# Mutating a minibinder against glutathione-specific gamma-glutamylcyclotransferase

The starting design was a helical minibinder of 77 residues that laid its second and third helices against a glutathione-specific gamma-glutamylcyclotransferase from Myxococcota. All structures and binding outcomes here were predicted by computation, and none came from an assay.

Target: MWIFGYGSLIWRPDFPFTEKRVAVLHDWERRFYQASPDHRGTPAAPGRVVTLLQAPGEAVWGMAYKPQPEVLETILYDLDVREQAGYEHHRVVVDWMEDGEHVGTIEDVLVYVAGPNNPNFIGEAPYEDMAAHILRSRGPSGDNIEYLLKLAESLKEMGAFDEHVLTLAEIARKKILS

Starting binder: QSELDKELDEILDKIYDTKMEIKKKRDSDDLEEKIKLWVKLGKLPKKFDKVYAKSGGKSKKQKQKLIELVRQFMPID

Co-folded model of the target and the binder:
């Protein structure tokens, strides 16, 4: 069993794993449409982080992890708790990539998303408003801008082109300089 | 009942402490220790649930704290 990371897990999985692969999840898109009241913001002033939405023809670059077998029970317990809190899980197939090339597929991959029915789903806003929101939000896991910039950096390093993330990062960088 | 709540609170403290130790050792190369900590992190909620069952479901404040702690193990978004 593998887990697909599309946000913080890309650079901070924290659980022990035997393998990681750069991977592409087809027919989904990544969007900064989820509120973060606990990591990149506070309950009174939540941040913005990514979630996934089904989007035929689109693709999401991320990191697939194969957890150490000994910790699977712990991971599955956490995932059960998240489903009861309104997260959705999906079993997906991803294309694994090496040096920018599709080299195979990974089956039996779990992805967990906070869909449009999640209480913390805040949805779309103009890019300028989302960037300004990210710039002003701070939480116990660090500043929301650090999350955006680290995500953009990680995607660039894996050879990904994510227009949504890159556009937000560019606007945010311009606001910092102004 | 107050003894059950105290036992549940002690388990919650151990969960929090285990989570903090994982965070502290994030950059360690000691894979065996990391696995041991994550296995412990999974066993403590099961121990909690057994004690919680003895309360007949009366320790709801402690159960909600467990749910909040478990949700913080992996920031998947």

On binder helix 2, W38 nestled among the target's F15, P16, V71 and T74. On helix 3, I67 and V70 covered target V81. The binder's R26 formed a salt bridge with target D14, while its tail, ending in I76 and D77, reached the target's S8, V49 and Y87.

Each step mutated the parent sequence, meaning the best design so far. Residues belong to the binder unless marked as the target's.

## Step 1: R26M+L31E+I35L

Computed binding went down with R26M+L31E+I35L. Methionine at loop position 26 still touched the target's R12 and D14 but could not form the salt bridge. On helix 2, L35 kept isoleucine's partners, and E31 lost leucine's faint contacts. The missing charge pair was a plausible cause.

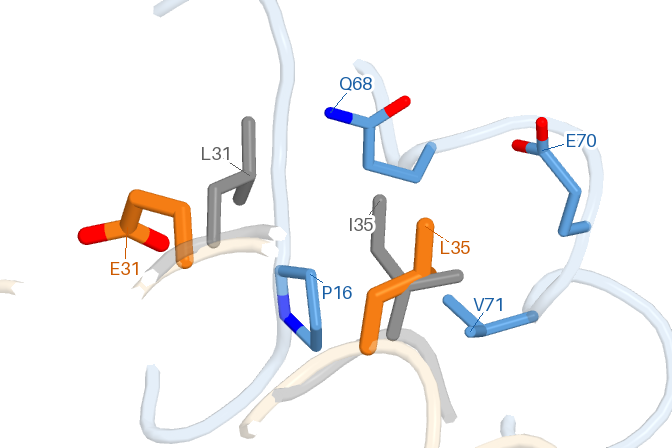
I35L and L31E near target P16, Q68 and E70, with old side chains gray, new ones orange and target residues blue. In every panel, a dashed line is a polar contact in that particular model; the text goes by what most predictions agree on, which may be fewer bonds.

## Step 2: R26K+I35L+I76T

The predicted effect of R26K+I35L+I76T was negative. Lysine preserved the charge at 26 but did not hold target D14. In the tail, the smaller, polar threonine left isoleucine's place among target L9, R82, Y87 and Y112 for target S8, H39 and V49. Either loss could have mattered.

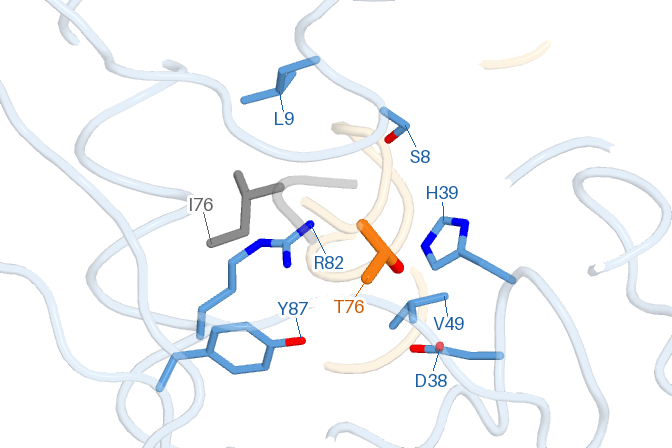
I76T among target S8, L9, H39, R82 and Y87.

## Step 3: I35F+K46A+F73L

I35F+K46A+F73L sent computed binding far down. No reliable bound structure emerged, so contacts could not explain the fall. In the parent sequence, K46 had paired with target E73, which alanine cannot do, I35 had rested on target P16, Q68 and E70, and F73 had only grazed the surface.

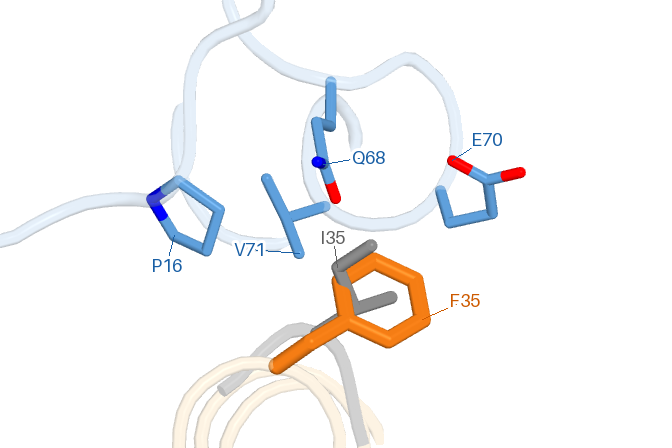
I35F with target P16, Q68, E70 and V71.

## Step 4: R26P+M74W+P75M

With R26P+M74W+P75M, computed binding fell. Proline removed the salt bridge to target D14. In the tail, W74 traded target F15 and I75 for target L79, and M75 gained a backbone hydrogen bond to target S8. The new contacts apparently did not repay the losses.

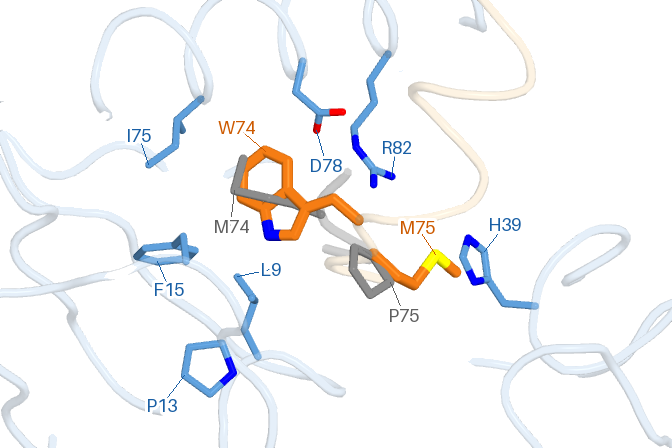
M74W and P75M near target F15, H39, I75 and R82.

## Step 5: V70I+D77Q

V70I+D77Q left computed binding about level, and the parent sequence stayed. I70 kept valine's place on target Y77, D78 and V81. Q77 exchanged hydrogen bonds with target S8 and Y87 for others with target Y6, G7 and Q34, suggesting that a neutral polar side chain could serve at the terminus.

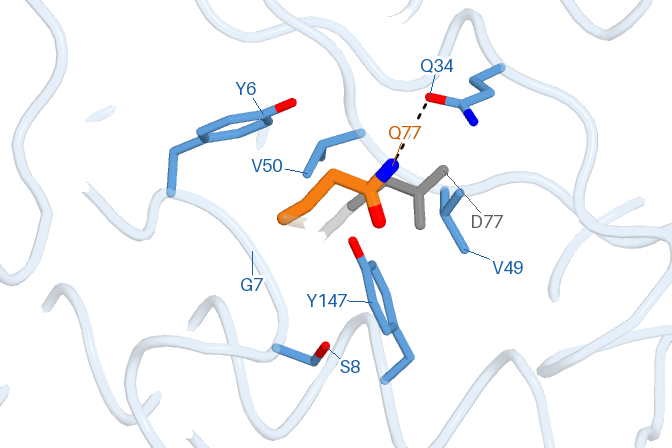
D77Q beside target Y6, G7, S8 and Q34.

## Step 6: I35V+F73K+P75R

I35V+F73K+P75R had a negative predicted effect. V35 kept the same partners, and K73 remained peripheral. Where proline had made little contact, R75 bonded to target D14 and S141 but approached the like charge of target R12. Elsewhere, D49 lost its hydrogen bond to target Y77. No single cause stood out.

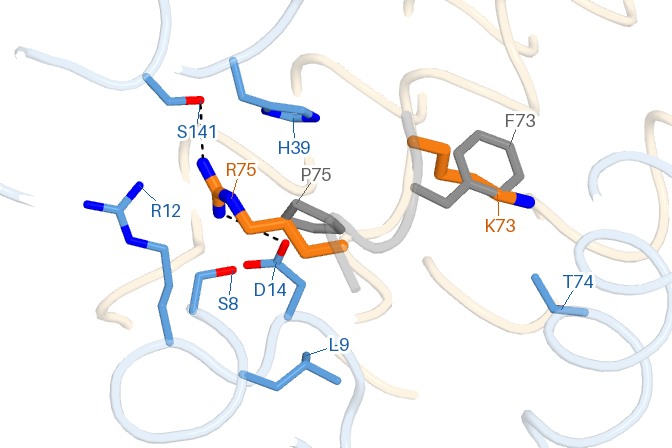
P75R and F73K with target R12, D14, T74 and S141.

## Step 7: L31Y+G42P

Computed binding dropped sharply after L31Y+G42P. Y31 found no lasting partner. P42 pressed against target E73 and T74, replacing glycine's backbone hydrogen bond to the latter. Proline lacks a backbone NH and may have distorted helix 2, where W38 lost its hydrogen bond to target D14.

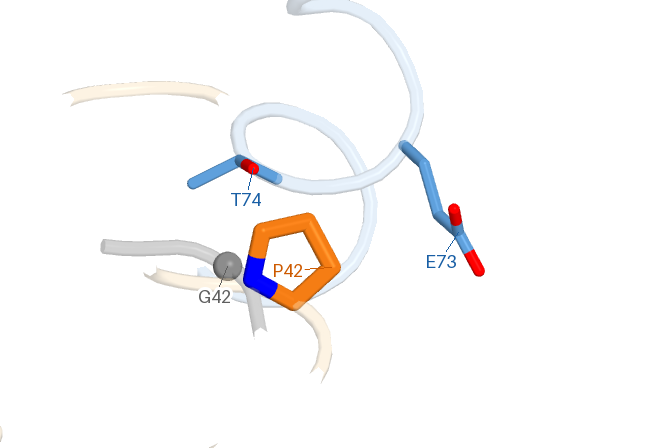
G42P against target E73 and T74.

## Step 8: L41S+D77Y

The predicted effect of L41S+D77Y was strongly negative. The binder could not be placed with confidence, leaving the cause uncertain. Serine may have weakened helix 2 where leucine had brushed target T74, or tyrosine may have been too bulky for aspartate's site by target S8 and Y87.

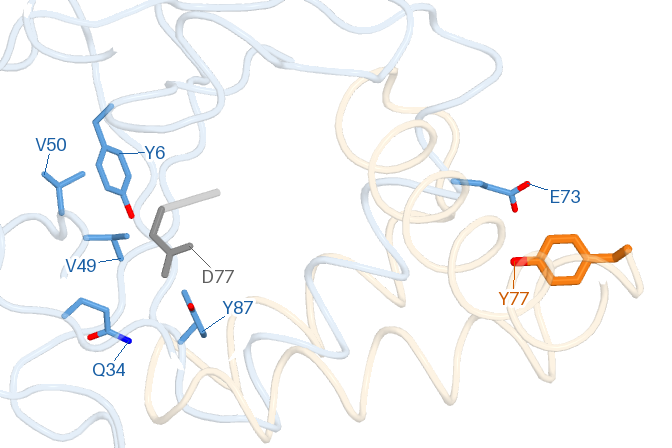
D77Y laid onto the earlier design's pose, near target Y6, V49 and Y87.

## Step 9: E33K+P45N+P75V

Computed binding went up with E33K+P45N+P75V, which became the parent sequence. Unlike the loosely engaged proline, V75 leaned on target H39 and made a backbone hydrogen bond to target D14. N45 stayed against target Y77, and removing a proline may have steadied helix 2. Position 33 remained off the interface, while K19 on helix 1 gained a salt bridge to target D78. The three mutations' contributions could not be separated.

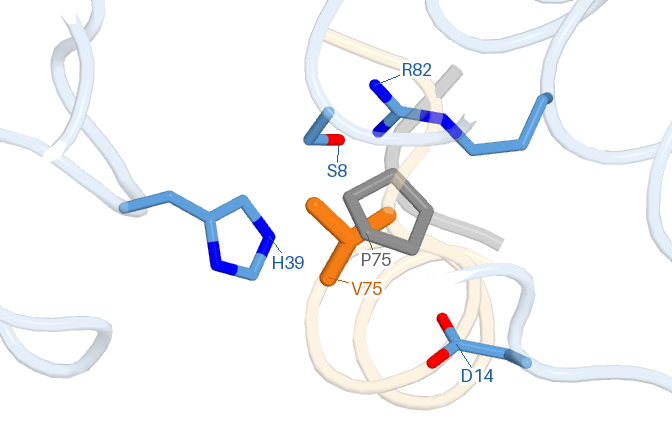
P75V with target S8, D14, H39 and R82.

## Step 10: N45W+K63L+R71Y

N45W+K63L+R71Y brought computed binding down steeply. W45 spread from target Y77 onto target D78 and V81, and L63 had no stable contact. On helix 3, Y71 reached target A85 but gave up arginine's salt bridge to target D38, and K46 lost its own to target E73. Added aromatic surface seemingly did not compensate.

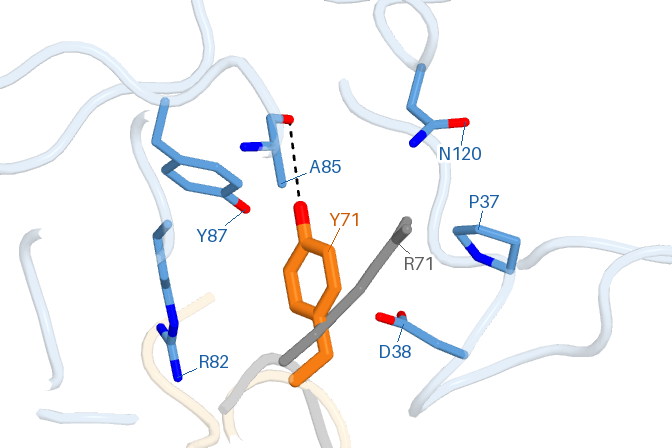
R71Y near target D38, R82 and A85.

## Step 11: K19H+L41M+N45A

For K19H+L41M+N45A, the predicted effect was negative. M41 and A45 still touched target T74 and Y77, respectively. Histidine, shorter than lysine and mostly uncharged, lost the salt bridge to target D78, a likely contributor.

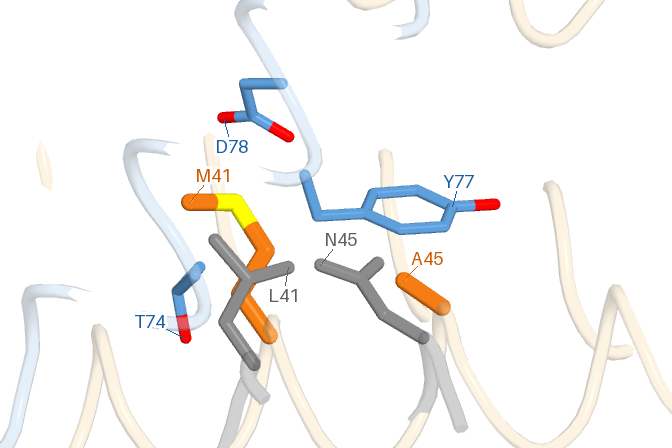
N45A and L41M beside target T74, Y77 and D78.

## Step 12: N45L+V75P

N45L+V75P lowered computed binding. L45 remained on target Y77. The restored proline touched target S8 and H39 but lost the backbone hydrogen bond to target D14, and neighboring M74 slipped off target D78 and R82. Proline may have constrained the tail, although L45 could also have contributed.

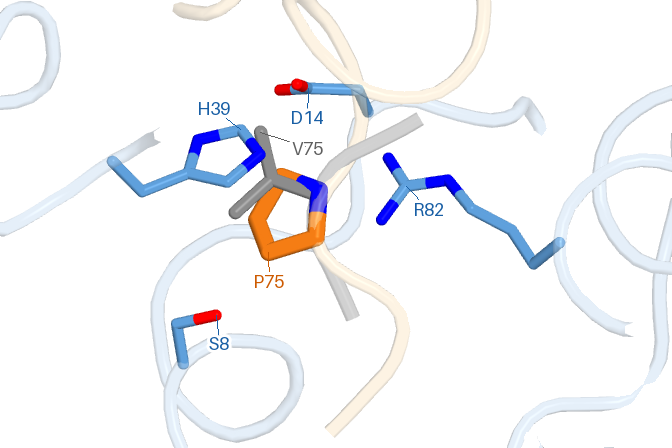
V75P with target S8, D14 and H39.

## Step 13: R26F+L66R

Computed binding declined with R26F+L66R. F26 lay along target R12, P13 and D14 without a salt bridge, again suggesting that packing could not replace arginine's charge pairing. On helix 3, the charged R66 only skimmed target Y77, whose ring leucine had packed against.

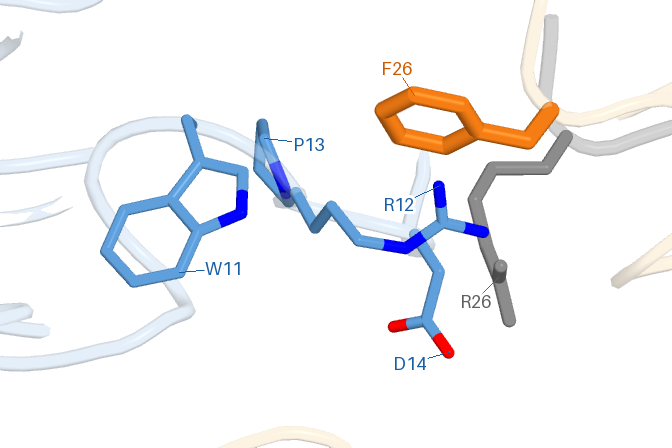
R26F alongside target R12, P13 and D14.

## Step 14: V39K+K65R

The predicted effect of V39K+K65R was positive, and both mutations entered the parent sequence. Direct contacts did not explain it: position 39 still only brushed target E70 and V71, and 65 stayed off the interface. Lysine may have complemented the acidic surface around target E70. Elsewhere, L31 settled on target Q68, and D77 regained its hydrogen bond to target Y87.

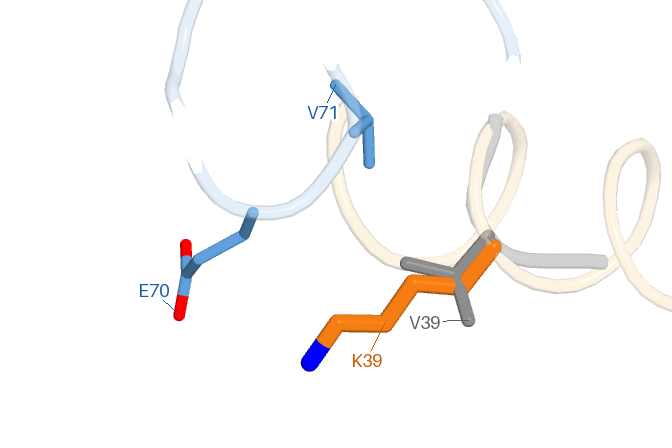
V39K near target E70 and V71.

## Step 15: G42S+K46R

G42S+K46R moved computed binding down. S42 added a hydrogen bond to target E73, and R46 preserved the salt bridge there, but the tail lost contacts with target S8, H39 and Y87. Extra bulk on helix 2 may have shifted the binder.

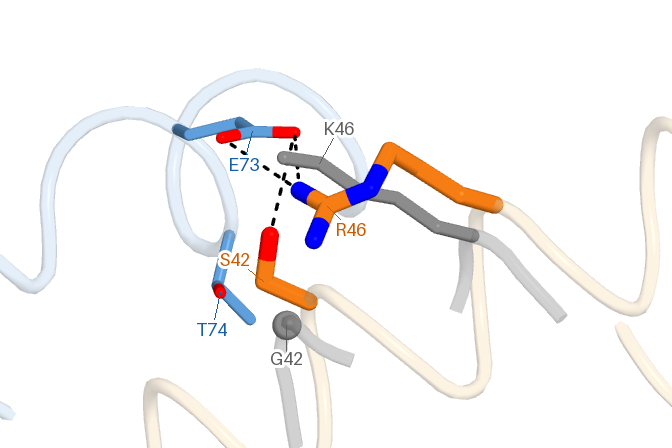
G42S and K46R facing target E73 and T74.

## Step 16: V75R+D77N

The predicted effect of V75R+D77N was roughly neutral, so neither was kept. R75 left target H39 to hydrogen-bond with target D14 and S141, close to the positive target R12 and R40. N77 released target S8 but kept a hydrogen bond to target Y87 and added one to target V50. Gains and costs apparently balanced.

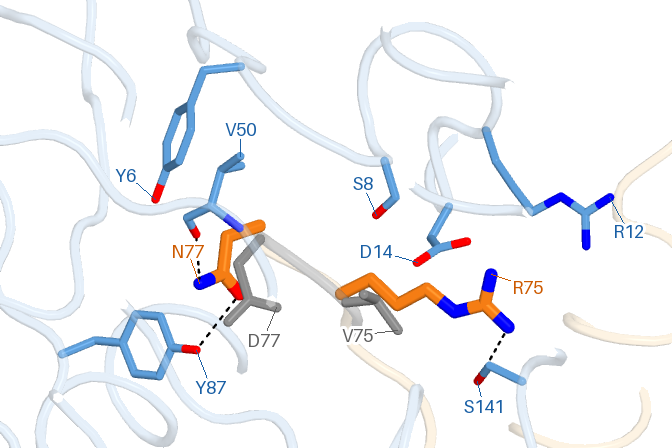
D77N and V75R among target R12, D14, V50 and Y87.

## Step 17: L31N+R71G+M74F

Computed binding held about steady with L31N+R71G+M74F, leaving the parent sequence in place. N31 lost target Q68, and G71 lost the salt bridge to target D38 while keeping the backbone bond to target H39. F74 retained target D78 and L79 and also reached target F15, perhaps offsetting those losses.

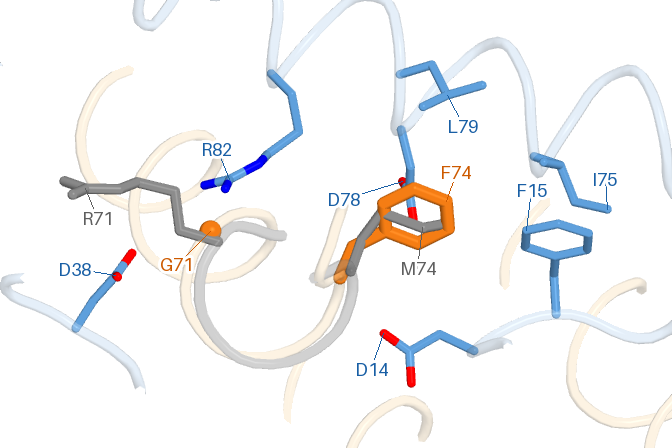
M74F and R71G with target F15, D38, D78 and L79.

## Step 18: V70W+D77I

V70W+D77I had a large negative predicted effect. W70 extended beyond valine's footprint to target A85 and Y87, while L66 came away from target Y77. I77 moved toward target Y6 and G7, abandoning hydrogen bonds with target S8 and Y87. Crowding under helix 3 or a nonpolar terminal side chain could have been responsible.

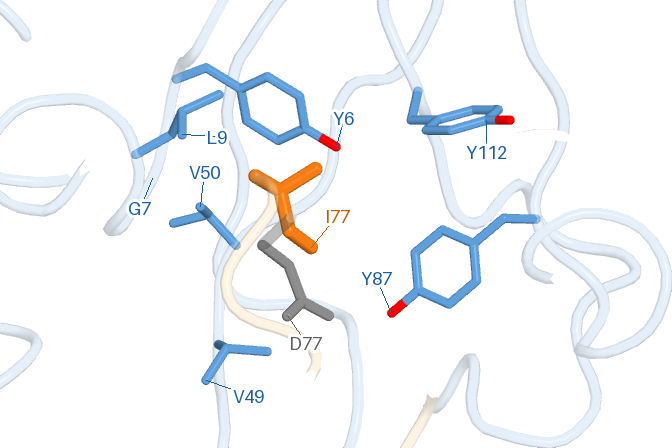
D77I among target Y6, G7, Y87 and Y112.

## The resulting design

The best design came from step 14 and carried E33K+V39K+P45N+K65R+P75V. Its computed binding was far above that of the start, and its interface was confidently predicted.

Final binder: QSELDKELDEILDKIYDTKMEIKKKRDSDDLEKKIKLWKKLGKLNKKFDKVYAKSGGKSKKQKQRLIELVRQFMVID

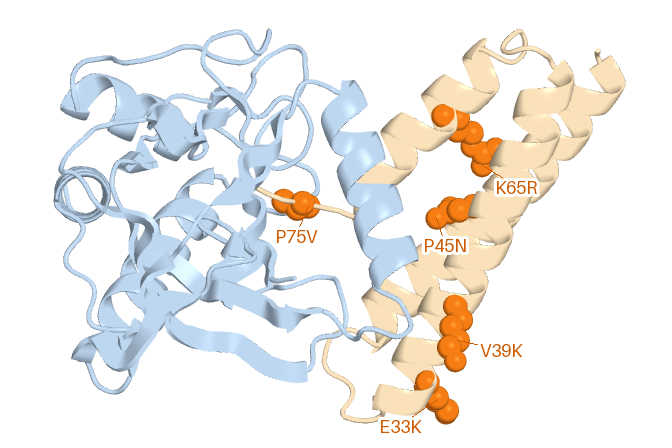
The final complex, with the target pale blue, the binder pale orange and side chains differing from the start as orange spheres.

## What this target wants from a binder

The predictions favored a largely hydrophobic center: W38 against the target's F15, P16 and V71, the aliphatic L66, I67 and V70 over target Y77 and V81, and I76 beside target L79, Y87 and Y112. Around it, the favored design paired K19, R26, K46 and R71 with target D78, D14, E73 and D38, respectively. Arginine at 26 had the most support, since every variant replacing it lost computed binding, though always alongside other mutations. R71 appeared more negotiable.

In the tail, the predictions accepted methionine or phenylalanine at 74, preferred valine to proline at 75, and tolerated aspartate, asparagine or glutamine at 77. On helix 2, they favored designs with lysine at 39, glycine at 42 and asparagine at 45.

Designs with proline at 42, tryptophan at 45 or 70, or tyrosine or isoleucine at 77 were strongly disfavored. Because mutations came in groups, these are warnings about likely causes rather than isolated effects.